Scientist: The target is a YdhG-like domain-containing protein from Chryseobacterium. Its site combines strands rich in aromatic side chains with loops bearing several positive charges, and the binder is a nanobody, numbered sequentially rather than by an antibody scheme.

Target sequence: MNPIQEYFYRIDEPARSTLLFLRKKILESDPENITETLSFGLPFFKFKKKMLCYLYYSKKHKKHYISFYHGDRLDHPLLISEGRKKFKILLIDENEDLPVELILSLIMEVKKHIKF

Starting nanobody: QVQLVESGGGLVQAGGSLRLSCAASGLTFSDYIMAWFRRAPGKEREFVAAIFLDNGKTYYADSVKGRFTISRDHAKNTVSLQMNSLRPEDTAVYYCAASRHLDFLVTLEQDGSSYWGQGTRVTVSA

Modelled complex:
Amino acid sequence: MNPIQEYFYRIDEPARSTLLFLRKKILESDPENITETLSFGLPFFKFKKKMLCYLYYSKKHKKHYISFYHGDRLDHPLLISEGRKKFKILLIDENEDLPVELILSLIMEVKKHIKF
Amino acid sequence: QVQLVESGGGLVQAGGSLRLSCAASGLTFSDYIMAWFRRAPGKEREFVAAIFLDNGKTYYADSVKGRFTISRDHAKNTVSLQMNSLRPEDTAVYYCAASRHLDFLVTLEQDGSSYWGQGTRVTVSA
């Protein structure tokens, strides 16, 4: 099992299935240009080698989250910064439907702010 | 309030060792991620090593793996960087940084969630 896959399989259900589905949807949204890496033990997603987002866990909220780079350029009621300057996070409730369309739309907005 | 003070820099010959220290005050130590960055002459700042202070997990840049060791001391609120087998390309100003969020490890930019020390100079002669 590769290290990225191991990250997800160490997570208890139902969060594991939710995050695996999210991972699949992110990669499928742009299979030619989005890649994933493991950085600091965490799943990171990049667009043409530039940072898009990463997945982690918030002890404060007791929820997993997706963190979007260029979050200072994103505006949505469900995004929170918590003192982050360049990132905003979206909390993932493992017991609710994953807002895939919102997440993918936010990723598209991040792509618009990437400089090559 | 939060202060990070680096020490331990100096001049050393290639193959030698130095130990850097970062004393942190004004923070709840175990809530933070702490890291070392460096800036070589004429180059951009780069990540060196990080430690998650709650669980002790460590991460290293490829260029320093096996040579550098980051460690923590909760009693003294310090993080240390043991630098062995030093090379001339390790010459840089080394900065200690801390944040509650890992984001500073990626952006390399100072933001409202991160604190940075003034730096300590390391010179490795051939």
């Amino acid at each position: 099992m590769n290290p990225i896959q191991e990250y997800f399989y160490r997570i208890d259900e139902p969060a594991r299935s939710t995050l695996l589905f999210l991972r699949k949807k992110i990669l499928e949204s742009d299979p030619e240009n989005i890649t994933e890496t493991l950085s600091f033990g965490l799943p990171f997603f990049k667009f043409k080698k530039k940072m898009l987002c990463y997945l982690y866990y918030s002890k404060k909220h007791k929820k997993h989250y997706i963190s979007f780079y260029h979050g200072d350029r994103l505006d949505h009621p469900l995004l929170i910064s918590e003192g982050r300057k360049k990132f905003k996070i979206l909390l993932i409730d493992e017991n609710e439907d994953l807002p895939v369309e919102l997440i993918l739309s936010l990723i598209m907005e991040v792509k618009k702010h990437i400089k090559f | 309030q939060v202060q990070l003070v680096e020490s331990g820099g100096g001049l050393v010959q290639a193959g030698g060792s130095l130990r850097l220290s970062c004393a942190a005050s004004g923070l709840t130590f175990s809530d933070y991620i702490m890291a070392w960055f460096r800036r070589a002459p004429g180059k951009e700042r780069e990540f060196v090593a990080a430690i998650f202070l709650d669980n002790g997990k460590t991460y290293y840049a490829d260029s320093v793996k096996g040579r550098f060791t980051i460690s923590r001391d909760h009693a003294k609120n310090t993080v240390s960087l043991q630098m062995n087998s030093l090379r001339p390309e390790d010459t840089a100003v080394y900065y200690c940084a801390a944040s509650r969020h890992l984001d500073f490890l990626v952006t390399l930019e100072q933001d409202g969630s991160s604190y940075w020390g003034q730096g300590t100079r390391v010179t490795v002669s051939a």

Colleague: Every structure and outcome here is computed, with a model's interface score standing in for measurement. Each step is compared with the incumbent, the best design so far.

Scientist: What does Phe52Val/Asp103Gly do to the nanobody?

Colleague: It is predicted to be very harmful. In CDR3, Asp103 forms a salt bridge with target Arg84, hydrogen-bonds to Tyr54 and rests against Phe87, while CDR2's Phe52 grazes target Tyr56. Glycine has no side chain for those bonds, a plausible cause, but the variant cannot be placed reliably.

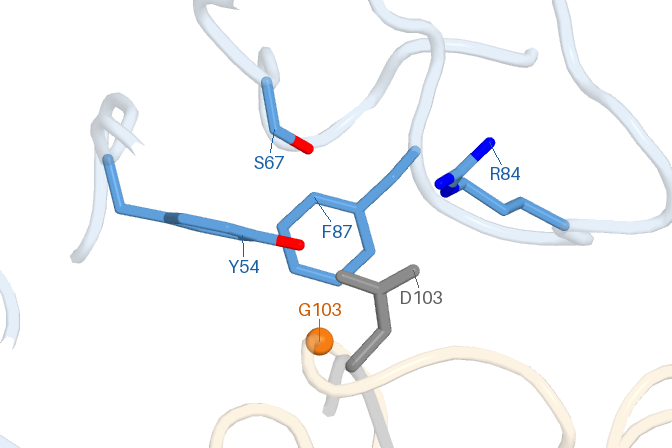
Asp103Gly is shown with the old side chain gray, the new residue orange, and target Tyr54, Ser67, Arg84 and Phe87 blue. Each close-up shows one of several predicted models, with close polar atoms joined by dashes; some don't hold up in repeat predictions, and the text doesn't count them.

Scientist: And Leu102Ile/Thr107Trp, both in CDR3?

Colleague: The pair is predicted to be harmless, scoring about the same, so the incumbent stays. Ile102 keeps target Leu42 and Tyr54 but loses Tyr56. Trp107 keeps target Tyr69 and Lys86 but loses Phe87. These positions seem to tolerate some reshaping.

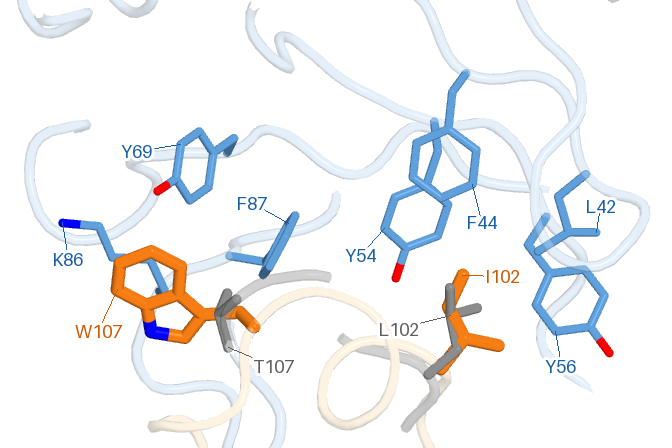
Leu102Ile/Thr107Trp is shown with target Leu42, Tyr54, Tyr56, Tyr69, Lys86 and Phe87.

Scientist: How about Asp103Met/Gly112His?

Colleague: The modelled interface deteriorates sharply, leaving no dependable pose. Methionine lacks the charge that pairs with target Arg84, and histidine adds bulk where CDR3's Gly112 skims target Lys85. Either could be responsible.

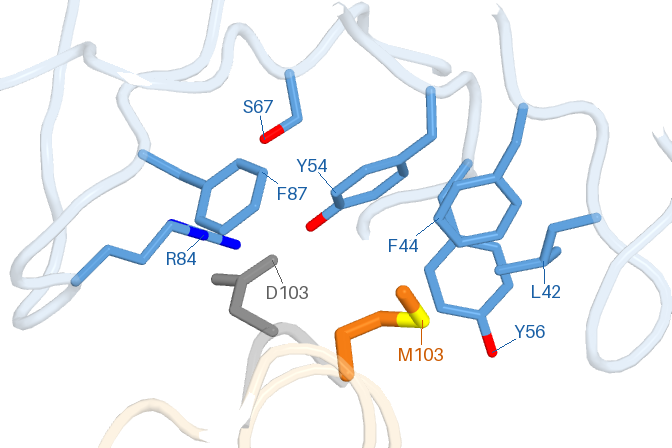
Asp103Met is shown among target residues including Tyr54, Arg84 and Phe87.

Scientist: What comes of Leu105Trp/Ser113Thr?

Colleague: It is far inferior by the score. Within CDR3, Trp105 lies against target Phe40 as leucine does, and Thr113 sits against target Gly83, which serine only brushes. These contacts don't explain the drop.

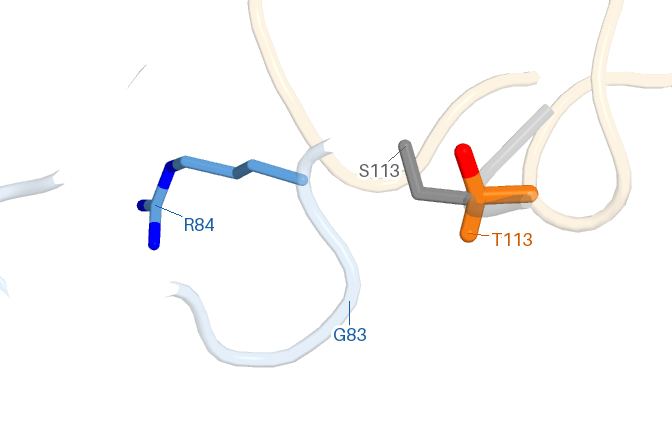
Ser113Thr appears beside target Gly83 and Arg84.

Scientist: And Phe52Asn/Leu105Phe?

Colleague: The predicted effect is strongly negative, and the binder's placement becomes uncertain. Position 52 loses its ring near target Tyr56, while 105 gains one where leucine meets target Phe40. Leucine's shape may fit better there, though neither mutation is isolated.

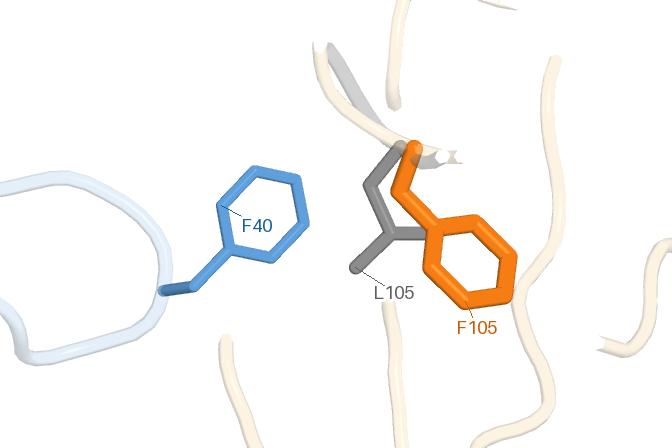
Leu105Phe appears with target Phe40.

Scientist: What about Thr107Ser/Asp111Gly?

Colleague: The modelled interface improves, making this the incumbent. Ser107 keeps only target Phe87, and Gly111 mostly gives up the aspartate's contact with target Lys85. Elsewhere in CDR3, Val106 reaches target Phe40, and Gln110 and Ser113 gain backbone hydrogen bonds to target Lys85 and Gly83, respectively. The smaller residues may let the loop settle differently.

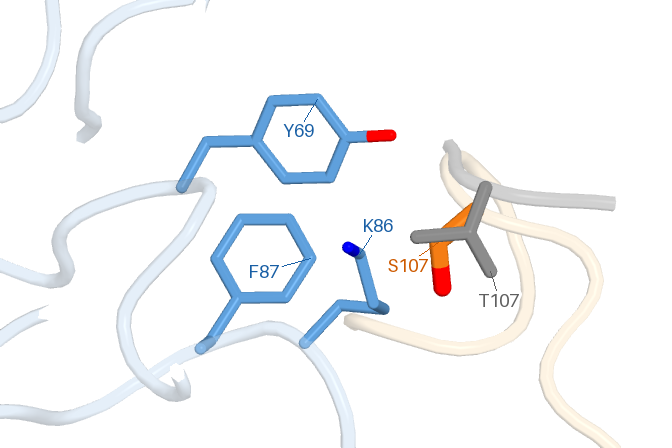
Thr107Ser is shown with target Tyr69, Lys86 and Phe87.

Scientist: How does Glu109Asp/Ser113Leu compare?

Colleague: It is predicted to be very harmful. The incumbent's Glu109 hydrogen-bonds to the target backbone at Lys85 and Lys86. Aspartate keeps the charge but loses those bonds, perhaps for lack of reach. Leu113 loses the backbone bond to target Gly83, and binder Gln110 loses its bond too.

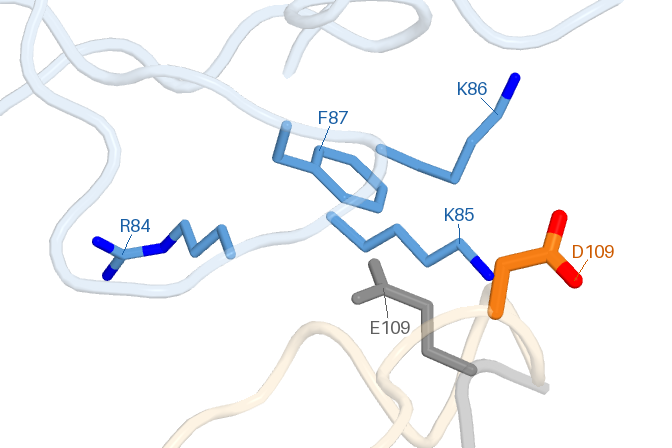
Glu109Asp is shown with target Arg84, Lys85, Lys86 and Phe87.

Scientist: And Asp103Gln/Leu105Tyr?

Colleague: By the score it is far inferior, and no trustworthy pose emerges. Glutamine can hydrogen-bond but cannot replace the salt bridge to target Arg84. Tyrosine puts a larger, more polar group where leucine meets target Phe40.

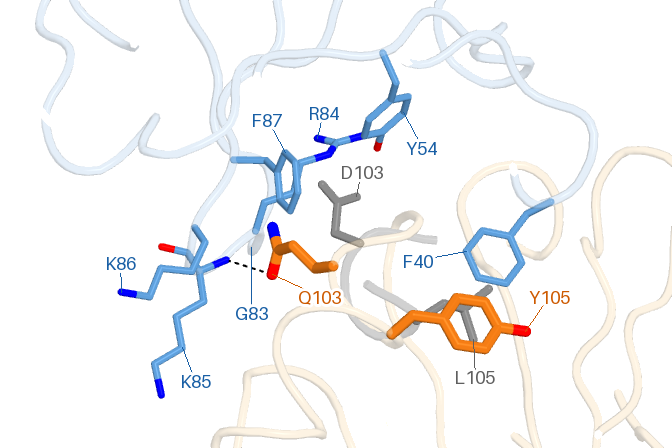
Asp103Gln/Leu105Tyr appears with target residues including Phe40, Tyr54, Arg84 and Phe87.

Scientist: What happens with Leu105Gly/Ser113Phe?

Colleague: The predicted effect is severely negative. Glycine removes the side chain that covers target Phe40, and phenylalanine might crowd the backbone pairing with target Gly83. Without a reliable pose, both explanations are tentative.

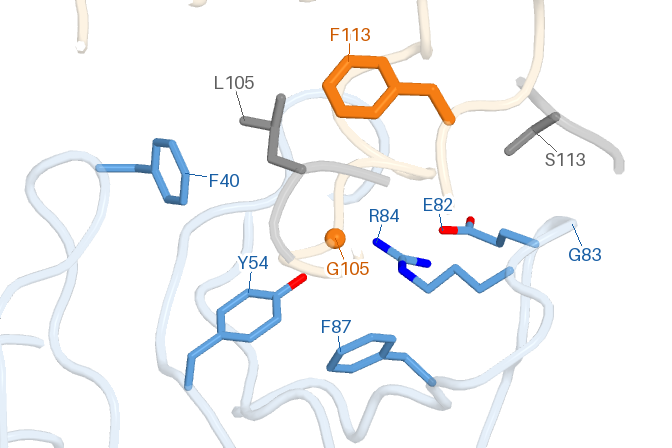
Leu105Gly/Ser113Phe is laid onto the earlier design's pose, with target residues including Phe40, Gly83 and Arg84.

Scientist: What about Ser30Asp/Tyr59Asn, in CDR1 and CDR2?

Colleague: The modelled interface deteriorates greatly. Binder Tyr59 lies over target Phe40 and Gly41 and hydrogen-bonds to the Phe40 backbone. Asparagine retains only the Phe40 packing, and binder Val106 loses its contact there. Asp30 merely grazes target Lys59, where serine has no steady contact, so losing the tyrosine seems the likelier cause.

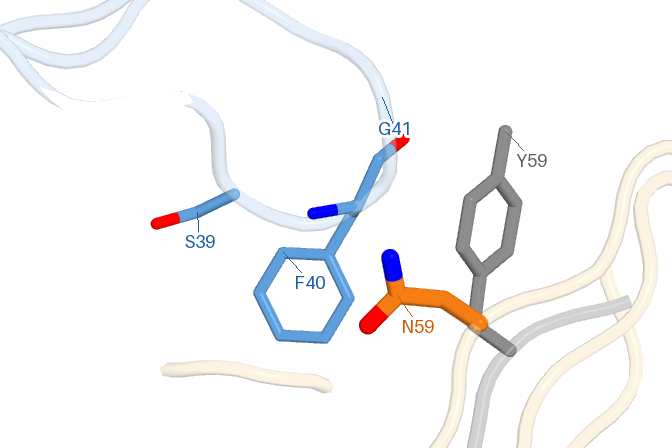
Tyr59Asn is shown with target Ser39, Phe40 and Gly41.

Scientist: And Leu102Pro/Ser107Thr?

Colleague: This is superior by the score and becomes the incumbent. Pro102 keeps target Leu42, Tyr54 and Tyr56 but drops Phe44, while the restored Thr107 adds target Lys86 to Phe87. Binder Tyr59 loses its hydrogen bond and Val106 some packing, so contacts alone don't explain the gain. Proline may stiffen CDR3 in a suitable shape.

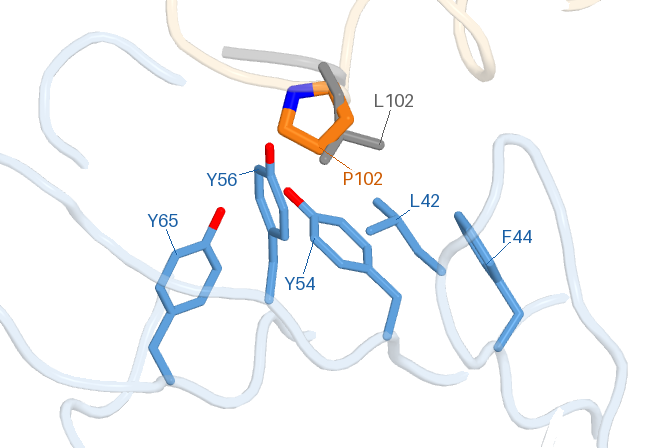
Leu102Pro appears with target Leu42, Phe44, Tyr54, Tyr56 and Tyr65.

Scientist: How does Phe52Trp/Glu109Trp fare?

Colleague: It is predicted to be highly harmful. Trp52 keeps target Phe40 and trades packing against Tyr56 for a hydrogen bond. Trp109 loses glutamate's faint contact with target Lys85 and Lys86, and binder Gln110 loses its bond to Lys85. Other contacts form, including a bond from binder Tyr59 to target Gly41, so the cause is unclear.

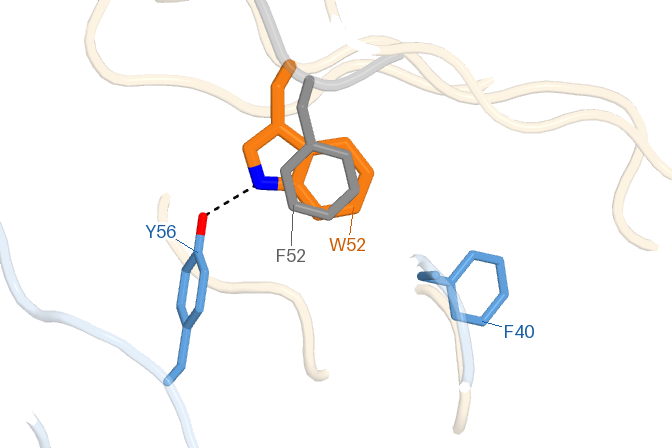
Phe52Trp is shown with target Phe40 and Tyr56.

Scientist: And Asp103Phe/Glu109Gln?

Colleague: The modelled interface deteriorates badly. Phe103 lies against target Tyr54 and Phe87 but forfeits the hydrogen bond and salt bridge, while Gln109 just brushes target Tyr69. Binder His101 and Gln110 also lose hydrogen bonds, though Tyr59 regains one. Aromatic packing appears a poor substitute for aspartate's polar contacts.

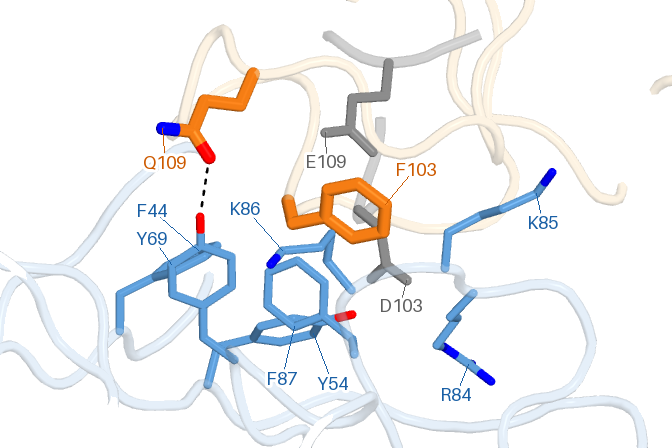
Asp103Phe/Glu109Gln appears with target residues including Tyr54, Tyr69, Arg84 and Phe87.

Scientist: What does Asp54Met/Thr107Asp do?

Colleague: Its predicted effect is negative. In CDR2, Met54 still touches target Lys59, but the salt bridge passes to binder Asp31. Asp107 exchanges packing against target Lys86 and Phe87 for a hydrogen bond to Tyr69, and binder Gln110 shifts its bond to target Lys86. The replacements apparently fall short.

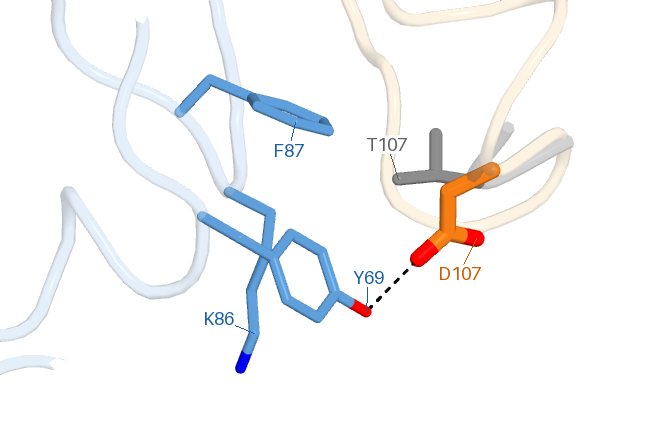
Thr107Asp is shown with target Tyr69, Lys86 and Phe87.

Scientist: And Leu108Ala/Gly111Asp?

Colleague: The pair is predicted to be helpful and is carried forward. Neither residue at 108 touches the target steadily. The restored Asp111 lies against target Arg84 and Lys85 and hydrogen-bonds to the Lys85 backbone, plausibly suiting that positive loop. Binder Ser30 and Gly112 gain backbone bonds to target Lys59 and Gly83, respectively, while binder His101 and Gln110 lose bonds. Neither mutation can take sole credit.

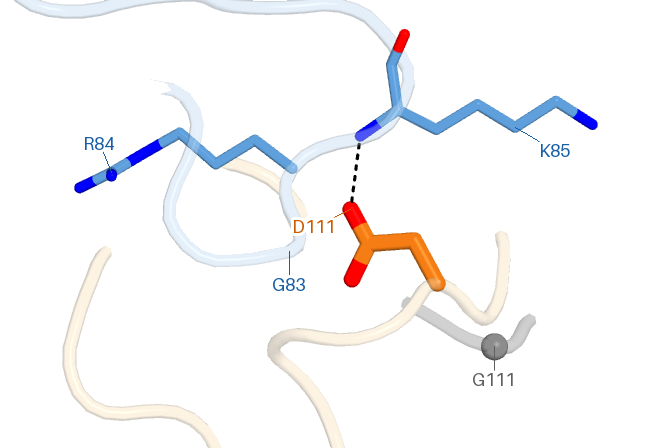
Gly111Asp appears with target Gly83, Arg84 and Lys85.

Scientist: What about Val106Met/Thr107Gly?

Colleague: It is inferior by the score. Val106 touches only target Phe44, whereas methionine also reaches Phe40, Met51, Tyr54 and Phe87. Gly107 loses threonine's contact with target Lys86 and may loosen the loop. The wider contacts bring no net benefit here.

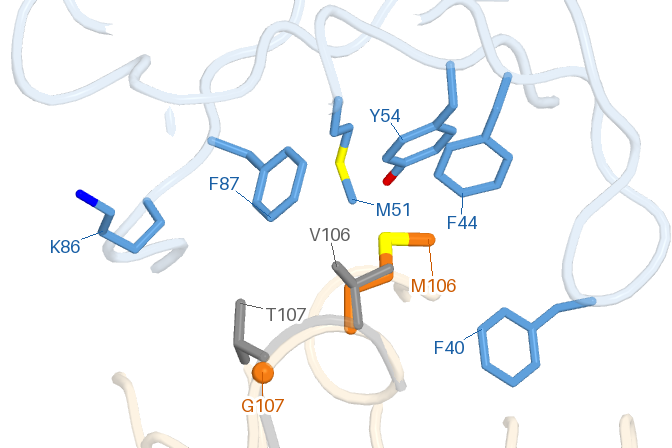
Val106Met/Thr107Gly is shown with target Phe40, Phe44, Met51, Tyr54, Lys86 and Phe87.

Scientist: Which design ranks highest overall?

Colleague: The one carrying Leu102Pro/Leu108Ala, with Thr107 and Asp111 back as they start. It is far superior to the starting design by the score, and its predicted interface is confident.

Its sequence is: QVQLVESGGGLVQAGGSLRLSCAASGLTFSDYIMAWFRRAPGKEREFVAAIFLDNGKTYYADSVKGRFTISRDHAKNTVSLQMNSLRPEDTAVYYCAASRHPDFLVTAEQDGSSYWGQGTRVTVSA

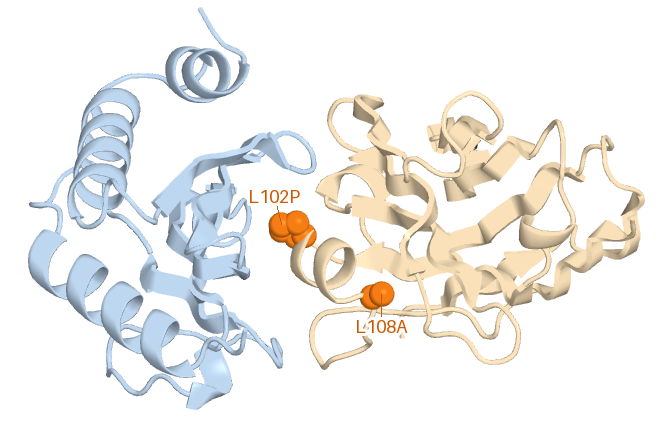
The whole final complex shows the target pale blue and the binder pale orange, with the side chains changed by Leu102Pro/Leu108Ala as orange spheres.

Scientist: So what does this target want from a binder?

Colleague: The predictions favor hydrophobic cover for its aromatic surface. Binder Phe47 in the framework, Phe52, Tyr59 and Leu105 gather around target Phe40. Compact Pro102 meets target Leu42, Tyr54 and Tyr56, while Val106 meets target Phe44 and Thr107 meets target Lys86.

They also favor aspartates facing the positive loops: binder Asp103 at target Arg84, Asp111 at target Lys85, and Asp54 at target Lys59. The small binder residues Gly112 and Ser113 pair their backbones with target Gly83.

They disfavor replacing the binder's Asp103, making Leu105 aromatic or glycine, enlarging Ser113, or changing Phe52, Tyr59 or Glu109. Every such variant ranks far lower, but each carries two mutations, so blame for any single position remains an inference.